The target was ribosome maturation factor RimM from Gammaproteobacteria, a protein that helps assemble the small ribosomal subunit. Its site combined an N-terminal strand and a nearby loop with a short helix farther along the chain, and offered hydrophobic side chains, exposed backbone and charges of both signs.

Target sequence: MSAEEYLSVGQISGVFGIKGWVKVFSYTDPRENILAYSPWCLRKNDQIREFKVLAGRRQGAAVVAELEDLDDRDAAMALMGSEILIRRQQLPEPADGEYYWTDLIGLRVVNQAAMELGVVDHLLETGANDVVVVSDGQQERLIPFLMGQTILKVDTEKGCILVDWDADF

Starting binder, a 118-residue nanobody: QVQLVETGGGLVQPGGSLKLSCAASGSHFNNYRYGWYRQAPGKQRELVATMNVNYKTYSEDSVKGRFTISRDNAKNTVYLQMNSLKPEDTAVYYCNAVNVFRRRGAYWGQGTQVTVSS

Predicted complex (target, then binder):
Amino acid sequence: MSAEEYLSVGQISGVFGIKGWVKVFSYTDPRENILAYSPWCLRKNDQIREFKVLAGRRQGAAVVAELEDLDDRDAAMALMGSEILIRRQQLPEPADGEYYWTDLIGLRVVNQAAMELGVVDHLLETGANDVVVVSDGQQERLIPFLMGQTILKVDTEKGCILVDWDADF
Amino acid sequence: QVQLVETGGGLVQPGGSLKLSCAASGSHFNNYRYGWYRQAPGKQRELVATMNVNYKTYSEDSVKGRFTISRDNAKNTVYLQMNSLKPEDTAVYYCNAVNVFRRRGAYWGQGTQVTVSS
């Protein structure tokens, strides 16, 4: 397998407890999203070993995880410094009507009148709903991410989002 | 984080070809989705072509069959091969990168001018 087959999501940074849990430094945002990418391919000294993630949680600035068939501290210590990789096809598909924020960033946004409103630059979390920030290079538009209301279709294959949003609003 | 520098723009006659390069510096080149956008005078920026982390590509209908996005992972570079150029392809072309694991905004290059004129 070439390096092109893997995405780097973190590094084993330590051990946690006596039952073989590991600490990880996650490159994902939020950090605990790394736990959703089971199995992990741990690379150390040009050797790759695959581990299923059984459990995990955020622990301060780090994430801690339980890996299948890894149940003592000495075995966990042997994995220190391993790069945590996943295969490209492991990127999870969202449930119907749900999308990862990173799947939305960079998409062009078009309204029902076929006017291009810009490109999704980032999202904002609110207590009620997420907001997509759409930039056309001159102004930003804040469009609530409400499937079936403001968001009519997300077409990741064509790289666009169809919205019910006036260009003047 | 990543920095993007586009090169390869210039003046070309209709029917000609250009190959744009987007050199990415930074770490984890493979973790990004890349795209090419363009902005003609007086028009909004528009998508030209994208390539996701699984190498699936998309091209806008107006350039389909004429423009091809590709990448060279050894050189950390994304390309846009532009063939059969038309005057309406005249624009500033921008490279874009989005880290698929992070919630930060898109990273953009400063652009390269392509002018198609006889």
């Amino acid at each position: 397998m070439s390096a092109e087959e893997y995405l780097s999501v973190g590094q084993i940074s330590g051990v946690f407890g006596i039952k073989g849990w590991v600490k990880v430094f996650s490159y994902t945002d939020p950090r605990e999203n790394i736990l959703a990418y089971s199995p992990w391919c741990l690379r150390k000294n040009d050797q790759i070993r695959e581990f299923k993630v059984l459990a995990g949680r955020r622990q301060g600035a780090a994430v801690v995880a339980e890996l299948e068939d890894l149940d003592d501290r000495d075995a966990a210590m042997a994995l220190m410094g391993s790069e945590i990789l996943i295969r490209r096809q492991q990127l999870p598909e969202p449930a119907d009507g749900e999308y990862y924020w990173t799947d939305l960033i960079g998409l062009r946004v078009v309204n029902q009148a076929a006017m291009e409103l810009g490109v999704v630059d980032h999202l904002l979390e609110t207590g009620a709903n997420d907001v997509v920030v759409v930039s056309d290079g001159q102004q930003e538009r804040l469009i609530p991410f409400l499937m079936g209301q403001t968001i009519l279709k997300v077409d990741t294959e064509k790289g666009c989002i169809l919205v019910d949003w006036d260009a003047d609003f | 984080q990543v920095q993007l520098v586009e090169t390869g723009g210039g003046l070309v006659q209709p029917g000609g070809s250009l190959k744009l390069s987007c050199a990415a510096s930074g770490s984890h080149f493979n973790n990004y989705r890349y795209g090419w956008y363009r902005q003609a005078p007086g028009k909004q920026r528009e998508l030209v072509a994208t390539m996701n982390v699984n190498y699936k590509t998309y091209s806008e209908d107006s350039v389909k069959g004429r423009f091809t996005i590709s990448r060279d992972n050894a050189k950390n570079t994304v390309y846009l091969q532009m063939n059969s150029l038309k005057p309406e392809d005249t624009a500033v072309y921008y490279c874009n990168a989005v880290n698929v694991f992070r919630r930060r905004g898109a990273y953009w290059g400063q652009g390269t001018q392509v002018t198609v004129s006889s």

Residues were numbered sequentially along each chain, without an antibody numbering scheme. All structures and effects came from computational prediction, and none was measured. Each design was compared with the parent sequence, the best one up to that point.

At the start, the binder's CDR3 set Phe101 among target Leu7, Val9, Thr28, Tyr37, Ile86 and Leu91. CDR1 reached target Ser8, Tyr27, Thr102 and Ile105, while CDR2 met Arg88, Glu157 and Lys158.

## Design 1: H28Y and R103A

Where H28Y and R103A were made, the binder's predicted affinity climbed. In CDR1, Tyr28 kept the histidine's packing against target Ser8 and Tyr27 and added a hydrogen bond to Tyr27. In CDR3, Ala103 still touched target Trp101 but gave up the arginine's salt bridges to Asp29 and Glu125. Those bridges were evidently dispensable here, although neither replacement could be credited alone. Both entered the parent sequence.

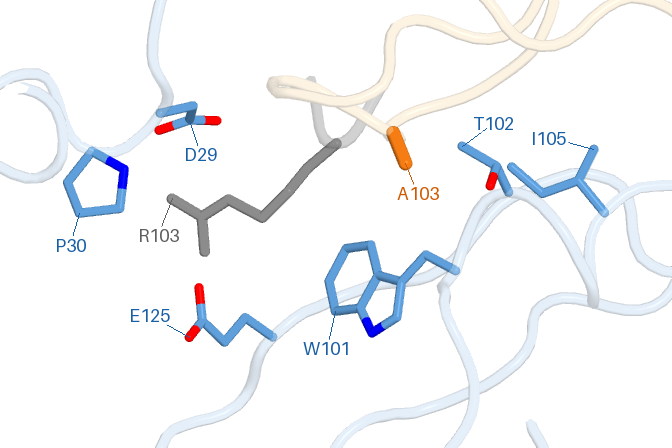
R103A near target Asp29, Trp101 and Glu125, with the old side chain gray, the new one orange and target residues blue. These views use one predicted model apiece and draw its polar contacts as dashes; the text follows the consensus of the predictions, so the two can differ.

## Design 2: N52S and R104Y

With N52S and R104Y, the binder was expected to bind far worse, and no reliable complex emerged. Asn52 in CDR2 had only grazed target Asp103, whereas Arg104 in CDR3 had formed a salt bridge with target Asp29. Tyrosine could not supply that charge, a plausible cause, though the shorter serine may also have mattered. Neither was kept.

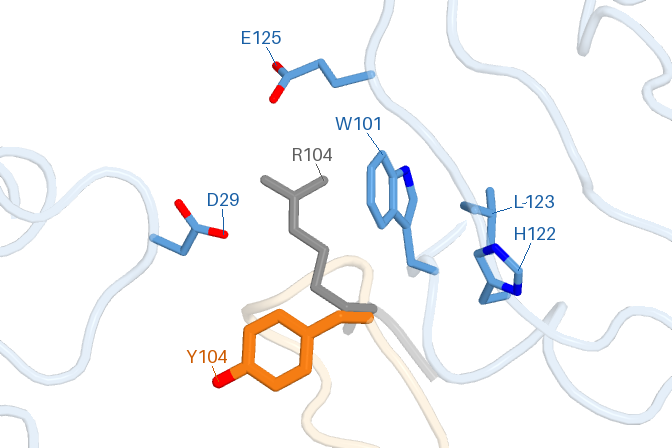
R104Y laid onto the parent's pose, near target Asp29, Trp101 and Glu125.

## Design 3: Y28H and R33K

Y28H with R33K probably left the binder holding the target far less tightly, and its placement became uncertain. The first replacement restored the starting histidine. The second altered CDR1 Arg33, which had packed against target Thr102 and hydrogen-bonded to the backbone of Thr102 and Ile105. Lysine retained the charge but lacked arginine's broad, branched set of donors, which may have been the larger loss. Both were discarded.

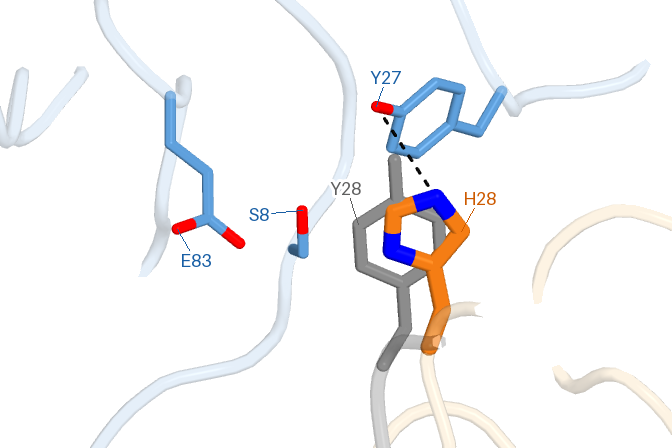
Y28H beside target Ser8, Tyr27 and Glu83.

## Design 4: Y28H and V98I

With Y28H and V98I installed, the binder was predicted to be inferior. His28 still lay against target Ser8 and Tyr27, but hydrogen-bonded to Ser8 where the tyrosine had bonded to Tyr27. In CDR3, Ile98 covered target Thr102 and Ile105 just as valine had. The smaller ring at 28 was the likelier cause, though it was not isolated. The parent sequence stood.

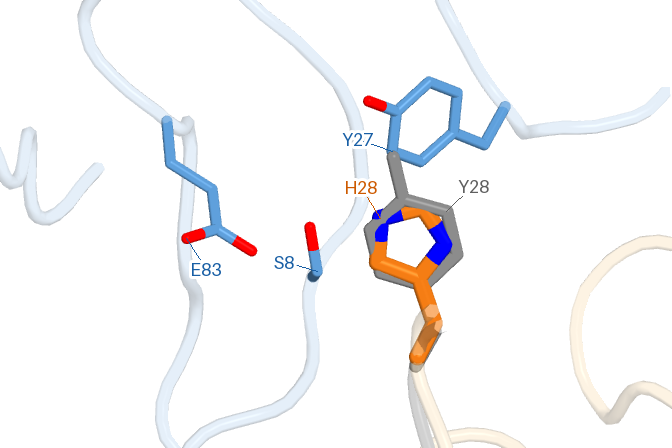
Y28H at target Ser8 and Tyr27, with Glu83 nearby.

## Design 5: N54F

The N54F change helped predicted binding. Asn54 in CDR2 had made only glancing contact with target Glu93 and Tyr100, but the phenylalanine settled against Leu91 and Tyr100. Binder Val53 also gained contact with target Leu91, and binder Val100 with target Tyr100, while framework Tyr37 lost its packing against target Gly106. The aromatic ring appeared to cover a hydrophobic patch that the small amide had left unused. It was carried forward.

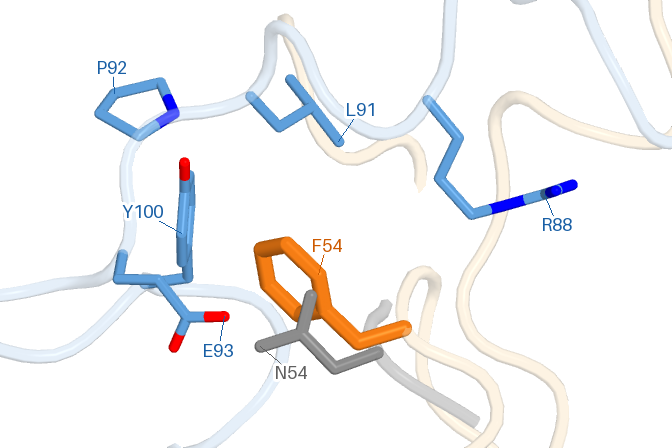
N54F among target Leu91, Pro92, Glu93 and Tyr100.

## Design 6: Y32D and V98I

Y32D with V98I, compared with the parent sequence, was predicted to enhance affinity. CDR1 position 32 had no lasting target contact with either side chain, and Ile98 met the same target Thr102 and Ile105 as valine. Binder Val100 lost its packing against target Thr102, as did binder Arg102 against target Tyr27, so the contacts did not explain the gain. Both replacements were retained. Ile98 was at least compatible with improvement, which strengthened the suspicion of His28 in design 4.

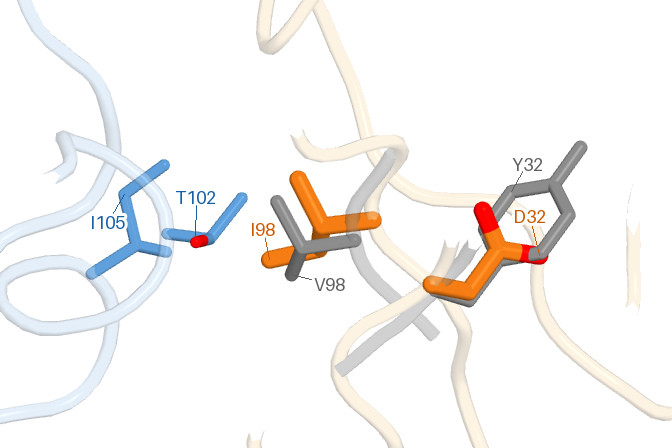
V98I and Y32D, shown with target Thr102 and Ile105.

## Design 7: R33A

When R33A was made, modelled affinity fell steeply, and the binder could not be placed with confidence. Arg33 had rested against target Thr102 and donated a hydrogen bond to the Ile105 backbone. Alanine had neither the reach nor a side-chain donor. Together with design 3, this suggested a need for arginine's particular geometry. Arg33 stayed.

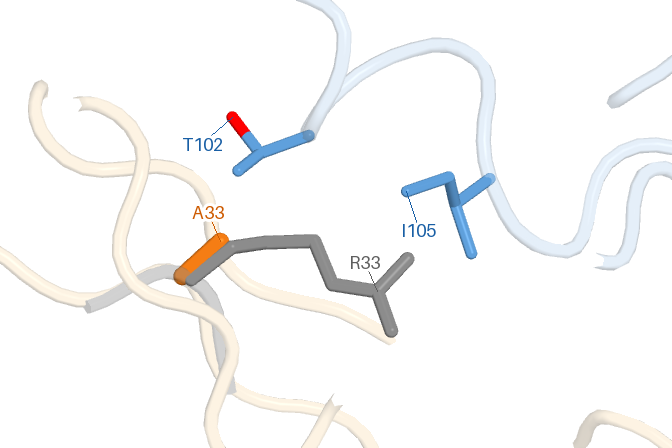
R33A laid onto the parent's pose, facing target Thr102 and Ile105.

## Design 8: N31Y

Given N31Y, the binder was expected to bind much worse, with no dependable pose. Asn31 in CDR1 had tucked against target Leu7 and hydrogen-bonded to the Ser8 backbone. A compact amide suited that close approach to a strand, whereas tyrosine was probably too bulky and carried its polar group too far out. It was rejected.

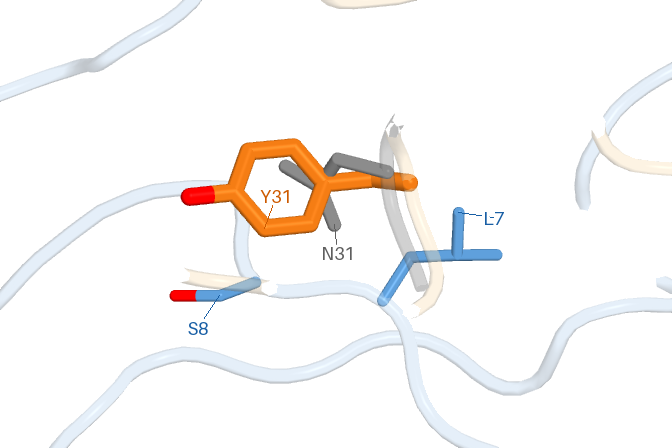
N31Y laid onto the parent's pose, beside target Leu7 and Ser8.

## Design 9: Y34H and N99P

Y34H with N99P probably weakened binding greatly. CDR1 position 34 stayed clear of the target, and CDR3 position 99 only brushed target Thr102 before and after. However, binder Phe101 lost its backbone hydrogen bond with target Asp29. New contacts from binder Ile98 and Val100 to target Thr102, and from Asn30 to target Arg88, did not compensate. Proline restricts the backbone and may have reshaped CDR3. Neither replacement was kept.

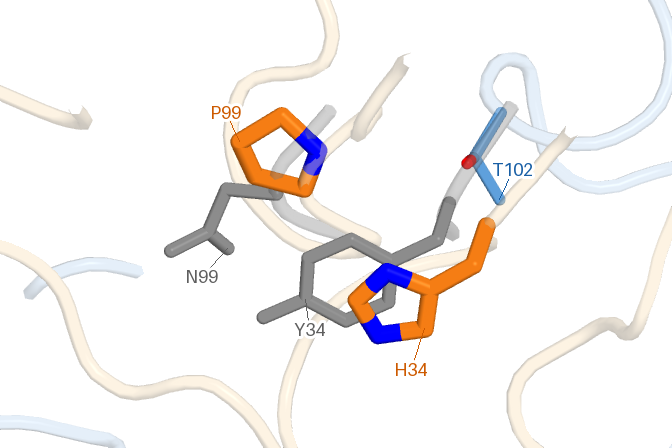
N99P and Y34H, shown with target Thr102.

## Design 10: K56R and G105E

With K56R and G105E installed, the binder was predicted to be far inferior. Arg56 in CDR2 made a salt bridge to target Glu93 that lysine had lacked, while CDR3 position 105 remained without a steady contact. The binder shifted, however: its Asn30 lost a hydrogen bond to the target Tyr6 backbone, Asn52 lost one to target Asp103, and Val53 left target Leu91. Either the new bridge or the loss of a flexible glycine could have caused the move. Both were dropped.

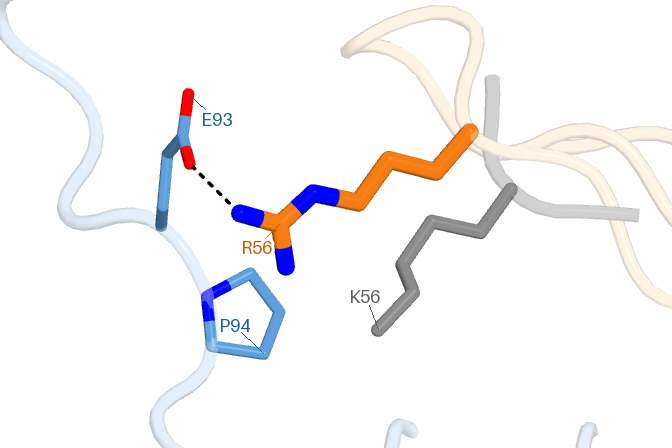
K56R near target Glu93 and Pro94.

## Design 11: Y34H and G105E

The combined Y34H and G105E change hurt predicted binding. Neither position engaged the target steadily, before or after. Binder Val100 gained contact with target Leu91, Arg102 with target Tyr27, and Arg104 a salt bridge to target Glu125, so the contacts offered no reason for the decline. The parent sequence was unchanged.

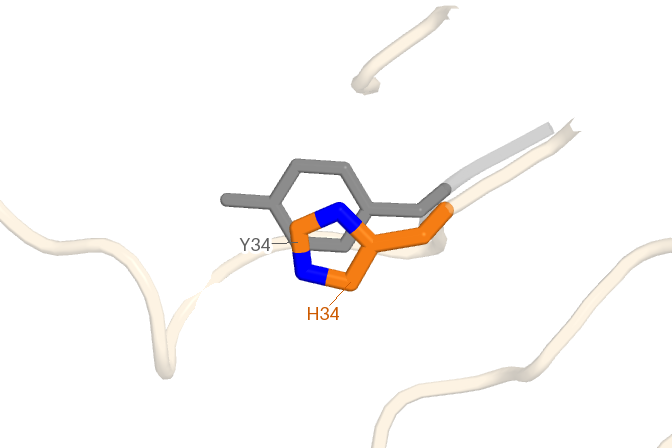
Y34H, with no target residue close enough to be drawn.

## Design 12: Y28N and N30T

Y28N with N30T was predicted to reduce affinity sharply relative to the parent sequence. In CDR1, Thr30 preserved the asparagine's hydrogen bond to the target Tyr6 backbone. Asn28 bonded to target Ser8 but lost the tyrosine's packing against Ser8 and Tyr27. As with histidine, a polar bond seemed a poor substitute for the larger ring, although Thr30 could have contributed. Neither was adopted.

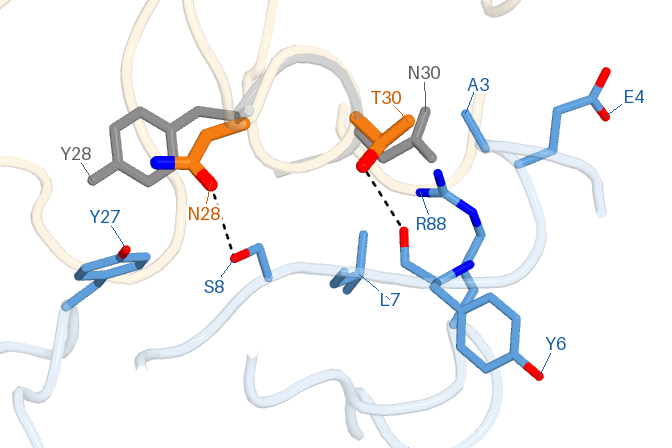
N30T and Y28N near target Tyr6, Leu7, Ser8 and Tyr27.

## Design 13: R104L

Where R104L was made, computed affinity dropped heavily, and no trustworthy complex remained. Leucine could not replace the salt bridge from Arg104 to target Asp29. This single replacement echoed the tyrosine in design 2, suggesting that the position needed its positive charge. Arg104 was retained.

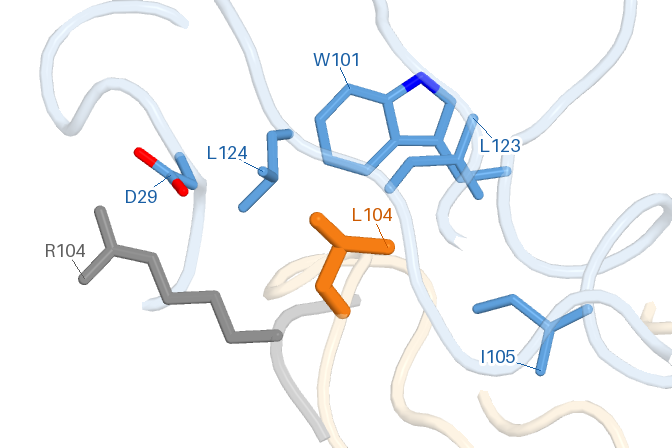
R104L laid onto the parent's pose, near target Asp29, Trp101 and Leu123.

## Design 14: Y34H

With Y34H alone, the binder was expected to bind about equally well. Position 34 again made no steady contact, though binder Tyr55 lost a hydrogen bond to target Arg88. This pointed to N99P and G105E, alone or in combination with His34, as the causes in designs 9 and 11. The parent sequence kept Tyr34.

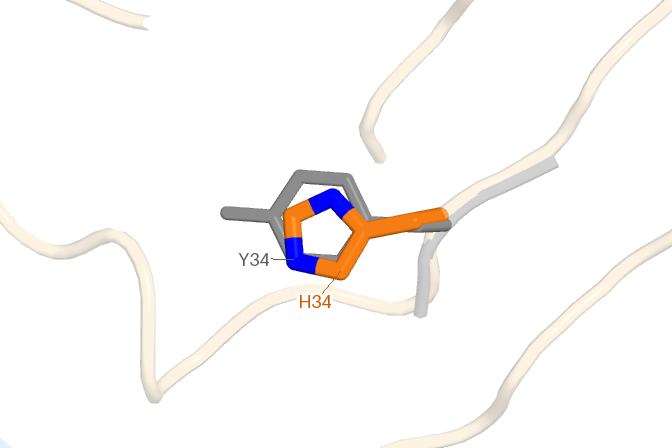
Y34H, with no target residue near enough to show.

## Design 15: N52Y and A103I

N52Y with A103I probably left binding far weaker, and the pose was unresolved. By now, Asn52 packed against and hydrogen-bonded to target Asp103, while Ala103 lay against target Trp101. Tyrosine may have disrupted the close polar fit, or branched isoleucine may have crowded the tryptophan. Size alone was an unlikely explanation at 103, where arginine had once fitted. Both were discarded.

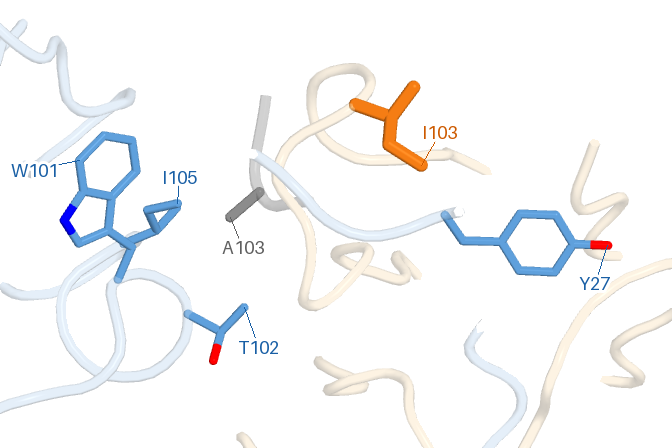
A103I laid onto the parent's pose, near target Tyr27, Trp101 and Ile105.

## What the target favored

Design 6 was the best overall, carrying H28Y, Y32D, N54F, V98I and R103A. It was predicted to bind far better than the starting nanobody, with a confidently modelled interface.

Final sequence: QVQLVETGGGLVQPGGSLKLSCAASGSYFNNDRYGWYRQAPGKQRELVATMNVFYKTYSEDSVKGRFTISRDNAKNTVYLQMNSLKPEDTAVYYCNAINVFRARGAYWGQGTQVTVSS

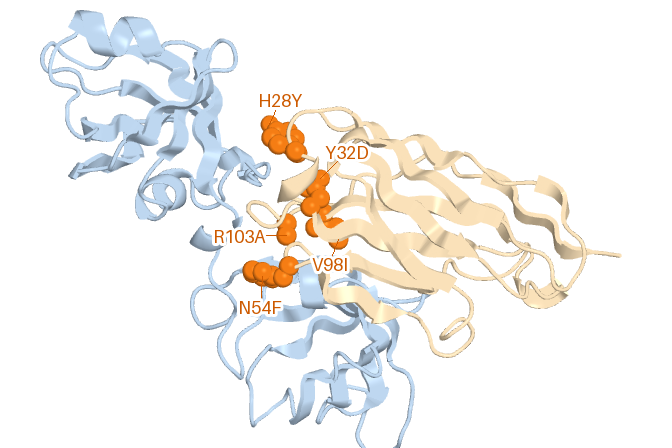
The final complex, with the target pale blue, the binder pale orange and side chains that differ from the start as orange spheres.

The predictions favored aromatic side chains at the site's packing surfaces. Binder Phe54, the only gain traced to a single replacement, covered target Leu91 through Pro94 and Tyr100, and Tyr28 lay against target Ser8 and Tyr27. Binder Phe101, never varied, occupied the hydrophobic cluster around target Leu7, Val9 and Ile86. Isoleucine at 98 and alanine at 103 were acceptable, but their individual benefits remained unproven.

They also favored specific polar anchors: binder Arg33 reaching the target Ile105 backbone, Asn31 at the Ser8 backbone, and Arg104 paired with Asp29. Asn52 at target Asp103 appeared worth keeping, on weaker evidence.

The predictions argued against shortening Arg33, putting a bulky ring at 31 or neutralizing 104 and, less directly, against smaller residues at 28, proline at 99 and glutamate at 105. New hydrogen bonds or salt bridges did not rescue designs that disturbed the existing fit.